The target is a Saccharomycetaceae protein containing an oxo-4-hydroxy-4-carboxy-5-ureidoimidazoline decarboxylase domain.

Target sequence: MCLPDYSCFVESDNLTEQTKVIDDLFEPSYSILRFTLRDGMFMQNAKLHAKNYAEFIELIRSRLLNICNNTEQIGPSSRDVDHLADIVGAHPRLGESAKKLSASSKKEQQKLQNNNDPIEIREMIAKLNNAYEKKYPGLRFVVFVNGRSRPQIIRDMQRRIESGNSWFEEARIAINELCDIAQDRVSKGKLQSLKCKY

The binder is a 119-residue nanobody that starts as: QVQLQESGGGLVQAGGSLRLSCAASGTSLELYNVGWYRQAPGKQREWVAGISTTGRTKYADFVKGRFTISRDNAKNTVFLQMNSLKPEDTAVYYCNRYLFDDYDGDGPWGKGTQVTVSS

This is the structural model for those sequences.
């Protein structure tokens, strides 16, 4: 994917172009925009304190983790539970059909789209996704694959489903995985240094 | 604390039948492939049959046609129906969870259940 220079992105007055950057990094979600681009205090802090996309993503990580922690203290009736679930649930399921994946998600799941996967493995992953989502309503099992093997990922899914983790513990894990994926997307992305005004 | 408890073994004459049960606690068997294994004295434990998370079954060549594996996820239990038993089926039978085609049990192992087939 191609990203504008960070200074162009963060200083832009074009919300549509800024939204595309967030959607490319985090998948489309109204709730991610609510906590980032549409939060003037967050964006002012980003302009002052983040020098690149990697630092910007770390500000997002901290904000989402803080929201998760505060929501846990207030209780599950907070609207922020629904917003956190919307952010995590925007990410595609592991093993999702290639027709439903973004270009970045297709590349990230490419090894799992291998033609030689036995149908039993695909069915197992689908069953485990369903079991995870039943236990943790609104969340999805999100993992930064990062060269991990199919057996390793399946064992992680099984362990997480059986872990005794709370919804909020799993939400924090998911937030960290989403941010790690976004960092990887930045590291592999091309910048369009010629396309913006300060 | 995962615990697997095998039951249903016993002494039976050749040609007879037994139904083994594997009940689990500390884990939901529905999330795993589950297999039956057996170990005769002086031999290594060997895989006998398996059932996938979606109900697909596989059998070792030596038992094909005589044994049927099944699962009841609501009871967290897996079964082995053993028909037409032969003296060479005499062994301690175990269940365990396994991953894919390696058939190595994922531990922990239970005590097993003794099956003895007399001629």
């Amino acid at each position: 994917m191609c990203l504008p220079d960070y200074s162009c992105f963060v200083e832009s007055d074009n919300l549509t172009e800024q939204t595309k950057v967030i959607d490319d990094l985090f998948e489309p979600s109204y709730s991610i925009l609510r906590f980032t681009l549409r939060d003037g205090m967050f964006m002012q802090n980003a302009k002052l304190h983040a020098k690149n996309y990697a630092e910007f993503i770390e500000l997002i990580r901290s904000r989402l983790l803080n929201i998760c922690n505060n929501t846990e203290q207030i209780g599950p009736s907070s609207r922020d539970v629904d917003h956190l679930a919307d952010i995590v649930g925007a990410h595609p399921r592991l093993g999702e059909s290639a027709k439903k994946l973004s270009a970045s998600s297709k590349k990230e799941q490419q090894k799992l789209q291998n033609n030689n996967d036995p149908i039993e493995i695909r069915e197992m992953i689908a069953k485990l996704n369903n079991a995870y989502e039943k236990k943790y309503p609104g969340l999805r099992f999100v993992v930064f694959v990062n060269g991990r093997s199919r057996p390793q990922i399946i064992r992680d899914m099984q362990r997480r489903i059986e872990s005794g983790n709370s919804w909020f513990e799993e939400a924090r894990i998911a937030i960290n995985e989403l941010c790690d994926i976004a960092q990887d997307r930045v590291s592999k992305g091309k910048l369009q240094s010629l396309k913006c005004k300060y | 604390q995962v615990q697997l408890q095998e039951s249903g073994g016993g002494l039976v004459q050749a040609g007879g039948s037994l139904r083994l049960s594997c009940a689990a606690s500390g884990t939901s068997l529905e999330l795993y492939n589950v297999g039956w294994y057996r170990q005769a004295p002086g031999k290594q434990r060997e895989w006998v049959a398996g059932i996938s998370t979606t109900g697909r079954t596989k059998y070792a060549d030596f038992v094909k046609g005589r044994f049927t594996i099944s699962r009841d996820n609501a009871k967290n239990t897996v079964f082995l129906q053993m028909n037409s038993l032969k003296p060479e089926d005499t062994a301690v039978y175990y269940c365990n969870r396994y991953l894919f085609d390696d058939y190595d049990g994922d531990g922990p192992w239970g005590k097993g259940t003794q099956v003895t087939v007399s001629s």

The site is mostly helical and spans target residues P118 to A131 and P151 to E162, mixing hydrophobic and charged side chains. The binder's CDR1 lies against target L128, Q158, I161 and E162, its CDR2 against E120, E123, M124 and K127, and its CDR3 against I121, P151, I154 and R155. Numbering is sequential along each chain and follows no antibody scheme.

All structures and binding effects here are computed, so however believable, they are not measurements. Each variant is built from the best design so far, the incumbent, and compared with it.

## Variant 1: D101P

What does D101P do in CDR3? Predicted affinity increases, and the swap is carried forward. Neither residue holds a steady contact with the target. Nearby, however, binder L99 gains target M124, while binder F100 trades target I154 for P118. Proline restricts the backbone, so it may help by shaping the loop that presents these neighbours.

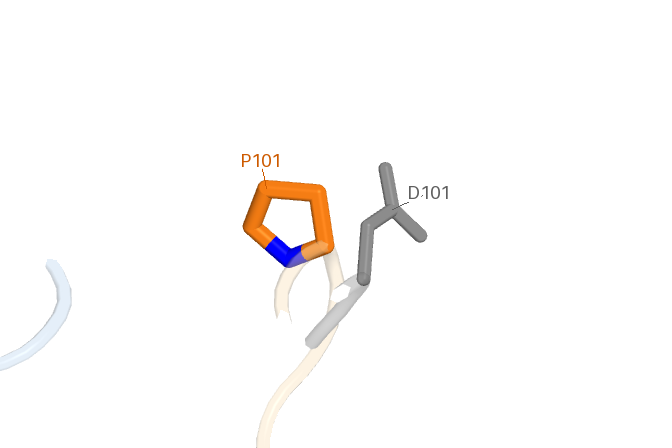
D101P, with the old side chain gray and the new one orange; target residues, blue in close-ups, are too distant to appear. Only one of the repeated predictions is pictured each time, with dashes for its possible hydrogen bonds; the discussion ignores those that don't recur across predictions.

## Variant 2: L99D

How does L99D fare in the same loop? The modelled interface deteriorates sharply. Leucine nestles among target M124, P151, I154 and R155, whereas aspartate makes only a salt bridge to R155. The charge pair apparently cannot repay the loss of hydrophobic packing.

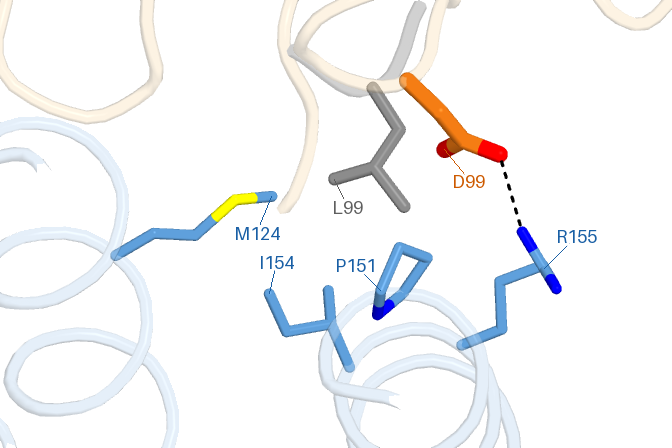
L99D among target M124, P151, I154 and R155.

## Variant 3: D106E

What follows when D106E lengthens an acidic side chain in CDR3? Predicted affinity is essentially unchanged, and D106 stays. Either acid forms a salt bridge with target R155, suggesting that this pairing can accommodate an extra methylene group.

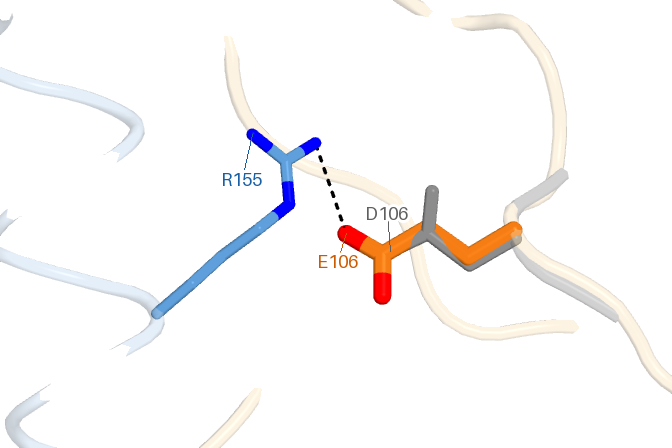
D106E beside target R155.

## Variant 4: S28I, Y32R and T54S

What is the joint effect of S28I, Y32R and T54S? The variant is predicted to bind far more weakly. In the incumbent, the S28 backbone and Y32 hydrogen-bond to target E162, and T54 to target E123. The variant cannot be placed reliably on the target, so its contacts are unknown and no single swap can be blamed.

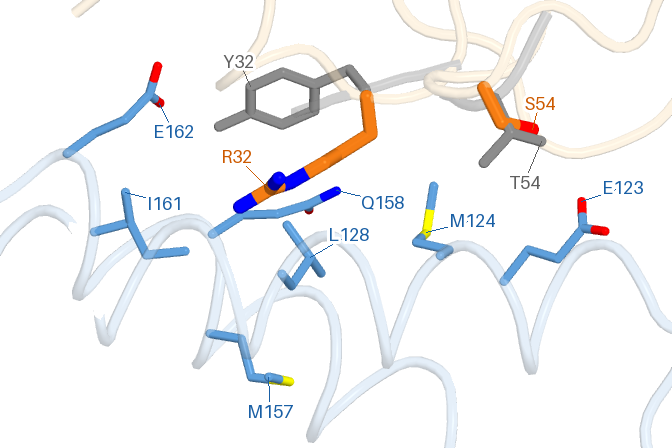
Y32R and T54S laid onto the incumbent's pose, near target residues including E123, Q158 and E162.

## Variant 5: Y32D

How does CDR1 respond to Y32D? Predicted affinity holds about level, and the incumbent keeps Y32. Tyrosine rests against target Q158 and E162 and hydrogen-bonds to the latter; aspartate instead forms a salt bridge with R155 and a hydrogen bond with Q158. Binder L31 exchanges target I161 and E162 for K127 and A131, and binder T53 replaces its backbone bond to K127 with packing. Gains and losses seem to cancel.

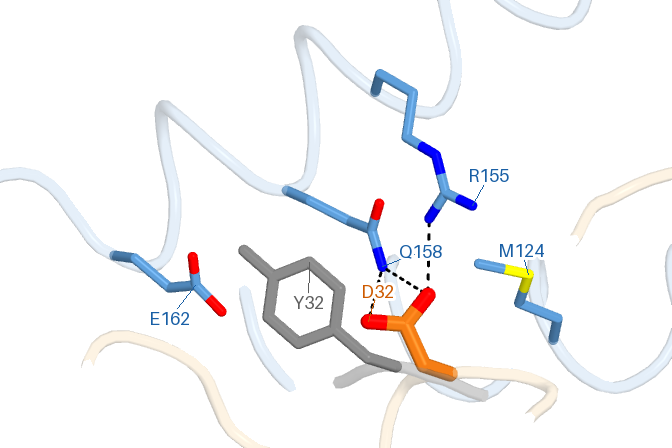
Y32D with target M124, R155, Q158 and E162.

## Variant 6: L31H

What happens with L31H, also in CDR1? Predicted affinity is much lower. Leucine fits against target L128, I161 and E162, while its backbone hydrogen-bonds to Q158. The histidine variant has no dependable modelled position, but a flat, polar ring plausibly suits this largely hydrophobic patch poorly.

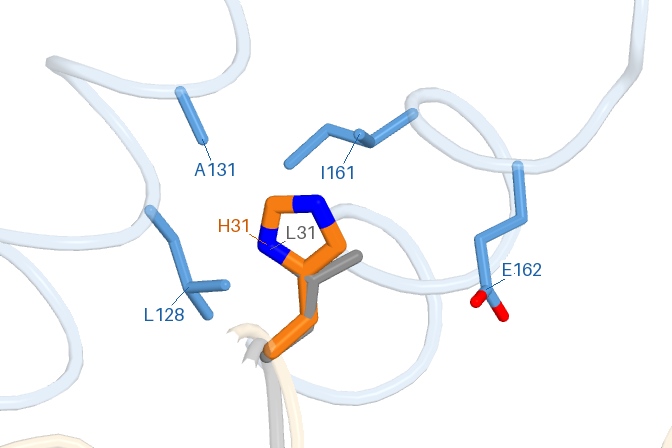
L31H overlaid on the incumbent's pose, with target L128, A131, I161 and E162.

## Variant 7: T54I

What comes of removing a CDR2 hydroxyl through T54I? The swap is predicted to destabilize the complex. Threonine both touches target E123 and hydrogen-bonds to it, while isoleucine can only touch it. Binder R56 also loses its packing against target E120. The missing hydrogen bond is a likely cause.

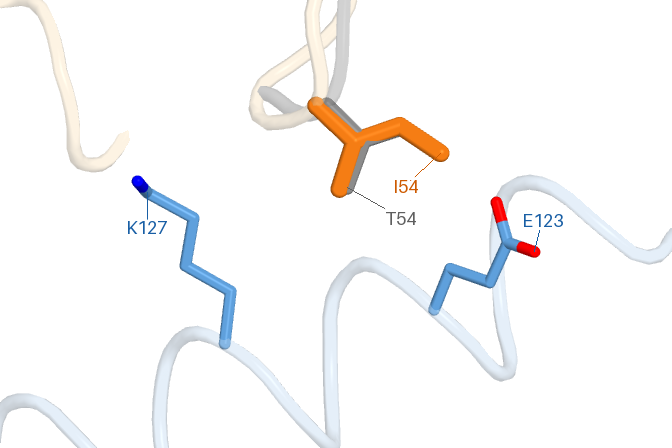
T54I next to target E123 and K127.

## Variant 8: T54D

What if the swap is T54D? Predicted affinity decreases. Aspartate still lies against target E123, but sets a negative charge where the hydroxyl donates a hydrogen bond in the incumbent. Binder T53 loses its backbone bond to target K127, although binder F100 gains target E120. Polarity alone seems insufficient here, and the like charges probably repel.

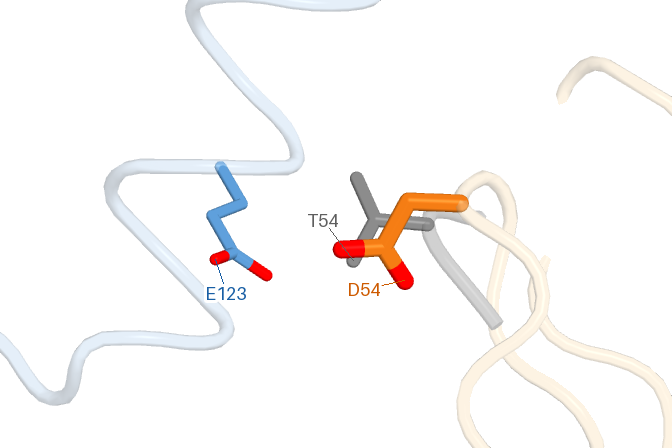
T54D beside target E123.

## Variant 9: L31R

How does L31R affect the complex? It is predicted to destabilize it greatly. No trustworthy pose emerges to compare with leucine's fit against target L128, I161 and E162. Arginine could in principle pair with E162, yet this result and L31H together suggest that a nonpolar fit matters more.

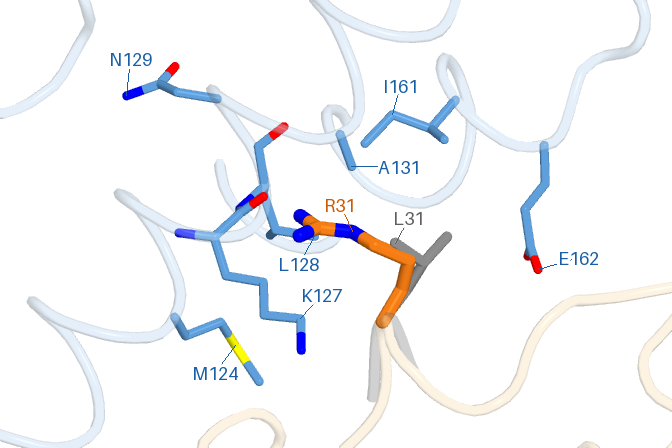
L31R laid onto the incumbent's pose, amid target residues including L128, A131, I161 and E162.

## Variant 10: S28G

What results when S28G removes a CDR1 side chain? The modelled interface deteriorates. The backbone hydrogen bond from position 28 to target E162 disappears, and binder T27 and L31 lose their contacts with E162 too. Binder R97 comes near the like-charged target R155, while binder F100 gains target E120. Glycine's flexibility may loosen the loop, which would explain how a side-chain swap breaks a backbone bond.

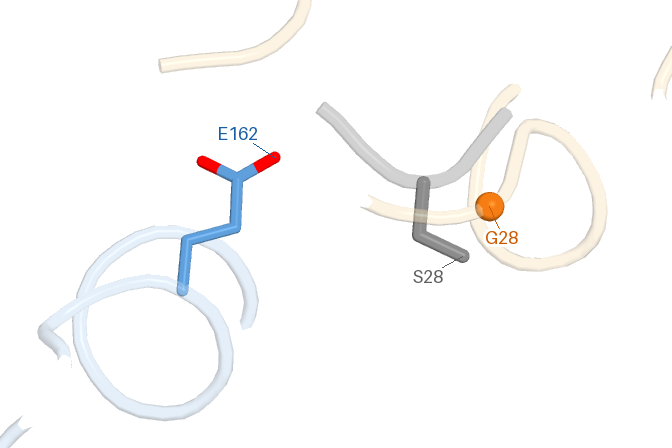
S28G near target E162.

## Variant 11: L99F

What does an aromatic ring do when introduced by L99F? The variant is predicted to bind more weakly. Phenylalanine keeps leucine's contact with target R155 but gives up M124, P151 and I154. Both side chains are hydrophobic, so shape probably matters, with the branched leucine fitting where a larger, rigid ring does not.

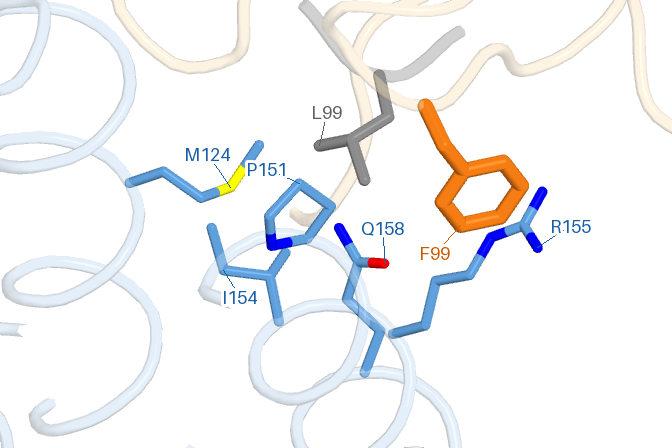
L99F with target M124, P151, I154, R155 and Q158.

## Variant 12: S28L

How does S28L compare with the incumbent? Predicted affinity is higher, and this variant takes over, carrying S28L alongside D101P. Leucine makes the same backbone hydrogen bond to target E162 as serine and adds no contact, so the contacts do not explain the gain.

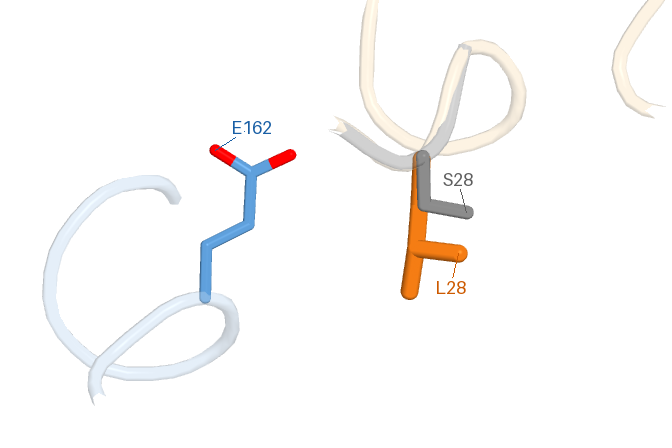
S28L beside target E162.

## Variant 13: Y32R, L99G and F100V

What do Y32R, L99G and F100V do together? Predicted affinity decreases steeply, and the binder shifts on the target. Binder R32 keeps contact with target Q158 and forms a salt bridge with E162, which binder L31 stops touching. Binder G99 loses all of leucine's packing and merely grazes target I121, while binder V100 meets target P151 in place of P118 and I121. Lost hydrophobic bulk in CDR3 is a plausible cause, though the swaps are not separated.

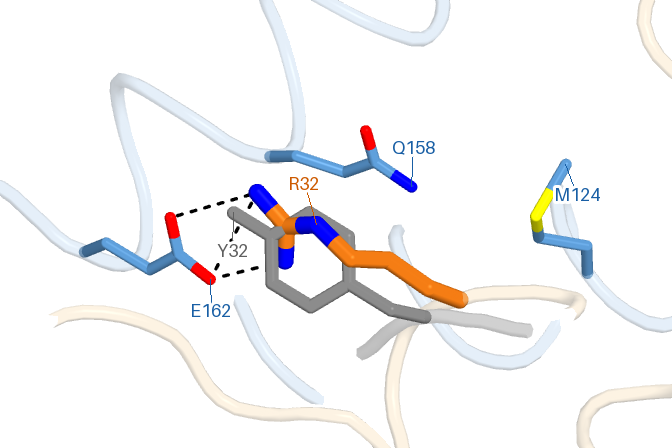
Y32R with target M124, Q158 and E162.

## Variant 14: N33A, T54S and F100Y

Where do N33A, T54S and F100Y lead, with a swap in each CDR? The modelled interface improves, and all three pass into the new incumbent. Their contacts mirror the old ones: binder A33 only brushes target M124, binder S54 touches and hydrogen-bonds to target E123, and binder Y100 rests on target P118 and I121. The hydroxyl and the aromatic ring survive, but the gain is unexplained and belongs to the set as a whole.

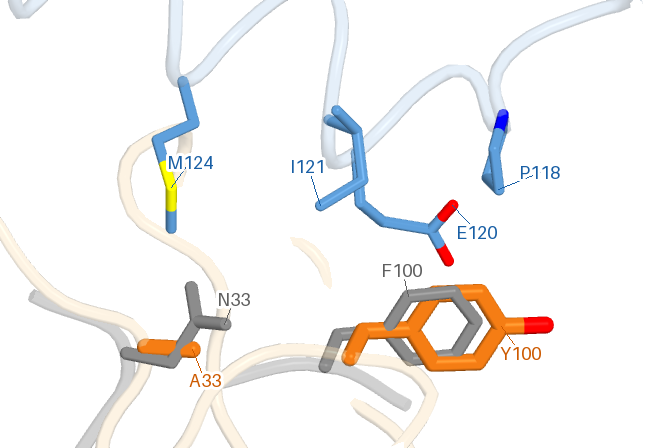
F100Y and N33A with target P118, E120, I121 and M124.

## Variant 15: Y32E

What is the effect of Y32E? The variant is predicted to bind much more weakly. Like aspartate, glutamate trades tyrosine's contacts for a salt bridge to target R155 and a hydrogen bond to Q158, but its charge also sits close to E162. Binder L28 loses its backbone bond to E162, binder L31 leaves target I161 and E162 for A131, and binder R97 approaches R155, although binder T53 gains a backbone bond to target K127. Repulsion from E162 may explain the contrast with Y32D, bearing in mind that the two swaps are made in different incumbents.

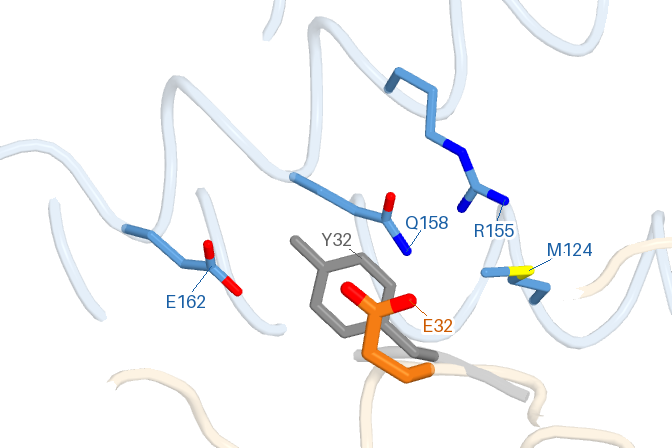
Y32E among target M124, R155, Q158 and E162.

## Variant 16: L28I

What changes when L28I moves the side chain's branch point? Predicted affinity stays about the same, so L28 remains. Isoleucine keeps the backbone bond to target E162 and also leans against that residue, while binder E30 gains a salt bridge to target K127. Added contacts need not mean tighter predicted binding.

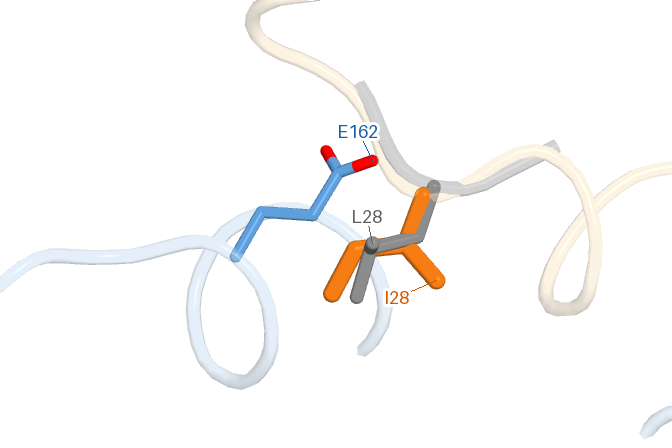
L28I next to target E162.

## Variant 17: R56M

How does CDR2 take R56M? Predicted affinity is lower. Methionine preserves arginine's packing against target I119 and E120 but cannot form its salt bridge with E123. This points to the positive charge as a useful feature beside this acidic stretch of helix.

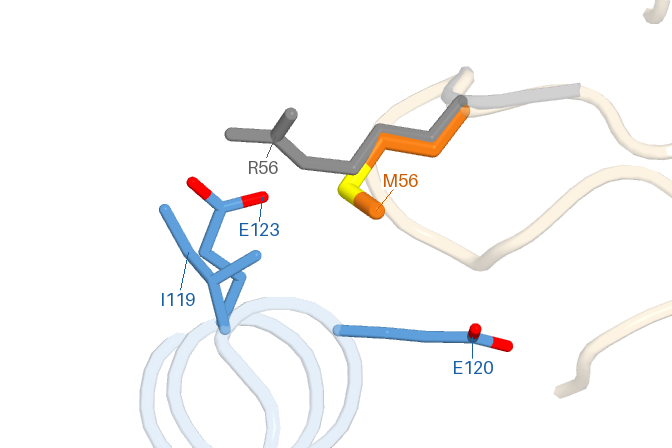
R56M with target I119, E120 and E123.

## Variant 18: S54K, R56N and R97K

What happens on combining S54K, R56N and R97K? Predicted affinity is far lower, and the incumbent stands. The swaps remove the hydroxyl and the arginine that engage target E123, whereas binder R97 has only a glancing contact with target E162 to lose. Disruption around E123 is a reasonable guess, but the variant has no reliable pose to confirm it.

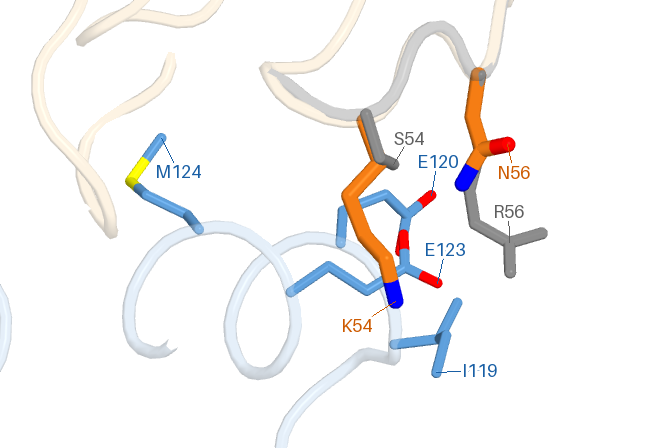
R56N and S54K overlaid on the incumbent's pose, with target I119, E120, E123 and M124.

## The final design

The best design is variant 14, which carries S28L, N33A, T54S, F100Y and D101P. It is predicted to bind far more tightly than the start, and its interface is modelled with confidence.

Final sequence: QVQLQESGGGLVQAGGSLRLSCAASGTLLELYAVGWYRQAPGKQREWVAGISTSGRTKYADFVKGRFTISRDNAKNTVFLQMNSLKPEDTAVYYCNRYLYPDYDGDGPWGKGTQVTVSS

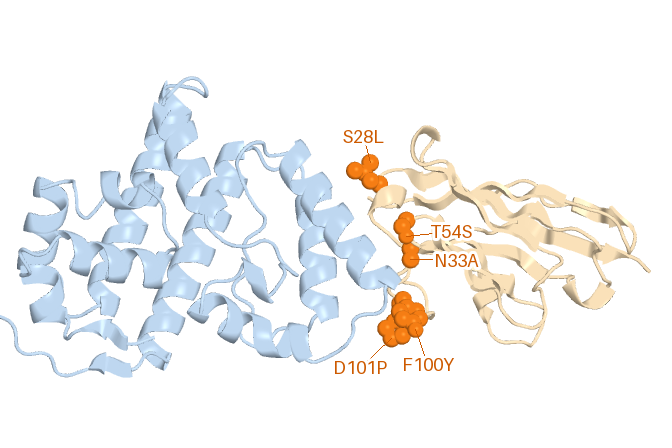
The final complex, with the target pale blue, the binder pale orange and side chains that differ from the start as orange spheres.

## What this target wants

The predictions favor leucines at binder positions 31 and 99, the first against target L128, I161 and E162, the second among M124, P151, I154 and R155. An aromatic residue at binder position 100 covers target P118 and I121, with proline favored beside it at 101.

Around these hydrophobic contacts, the models favor partners for the target's charges. Target E123 is best served by a small hydroxyl side chain at binder position 54 and arginine at 56. Target E120 pairs with binder K58, which is never varied, and target R155 accepts either acid at 106. Target E162 takes hydrogen bonds from binder T27, Y32 and the backbone of position 28, where leucine and isoleucine do about equally well. Aspartate is tolerated at 32, at least in an earlier incumbent.

The predictions argue against histidine or arginine at binder position 31, aspartate or phenylalanine at 99, glycine at 28, glutamate at 32, isoleucine or aspartate at 54, and loss of the charge at 56. Above all, they favor preserving the fit of the two leucines, even where a swap offers a new salt bridge.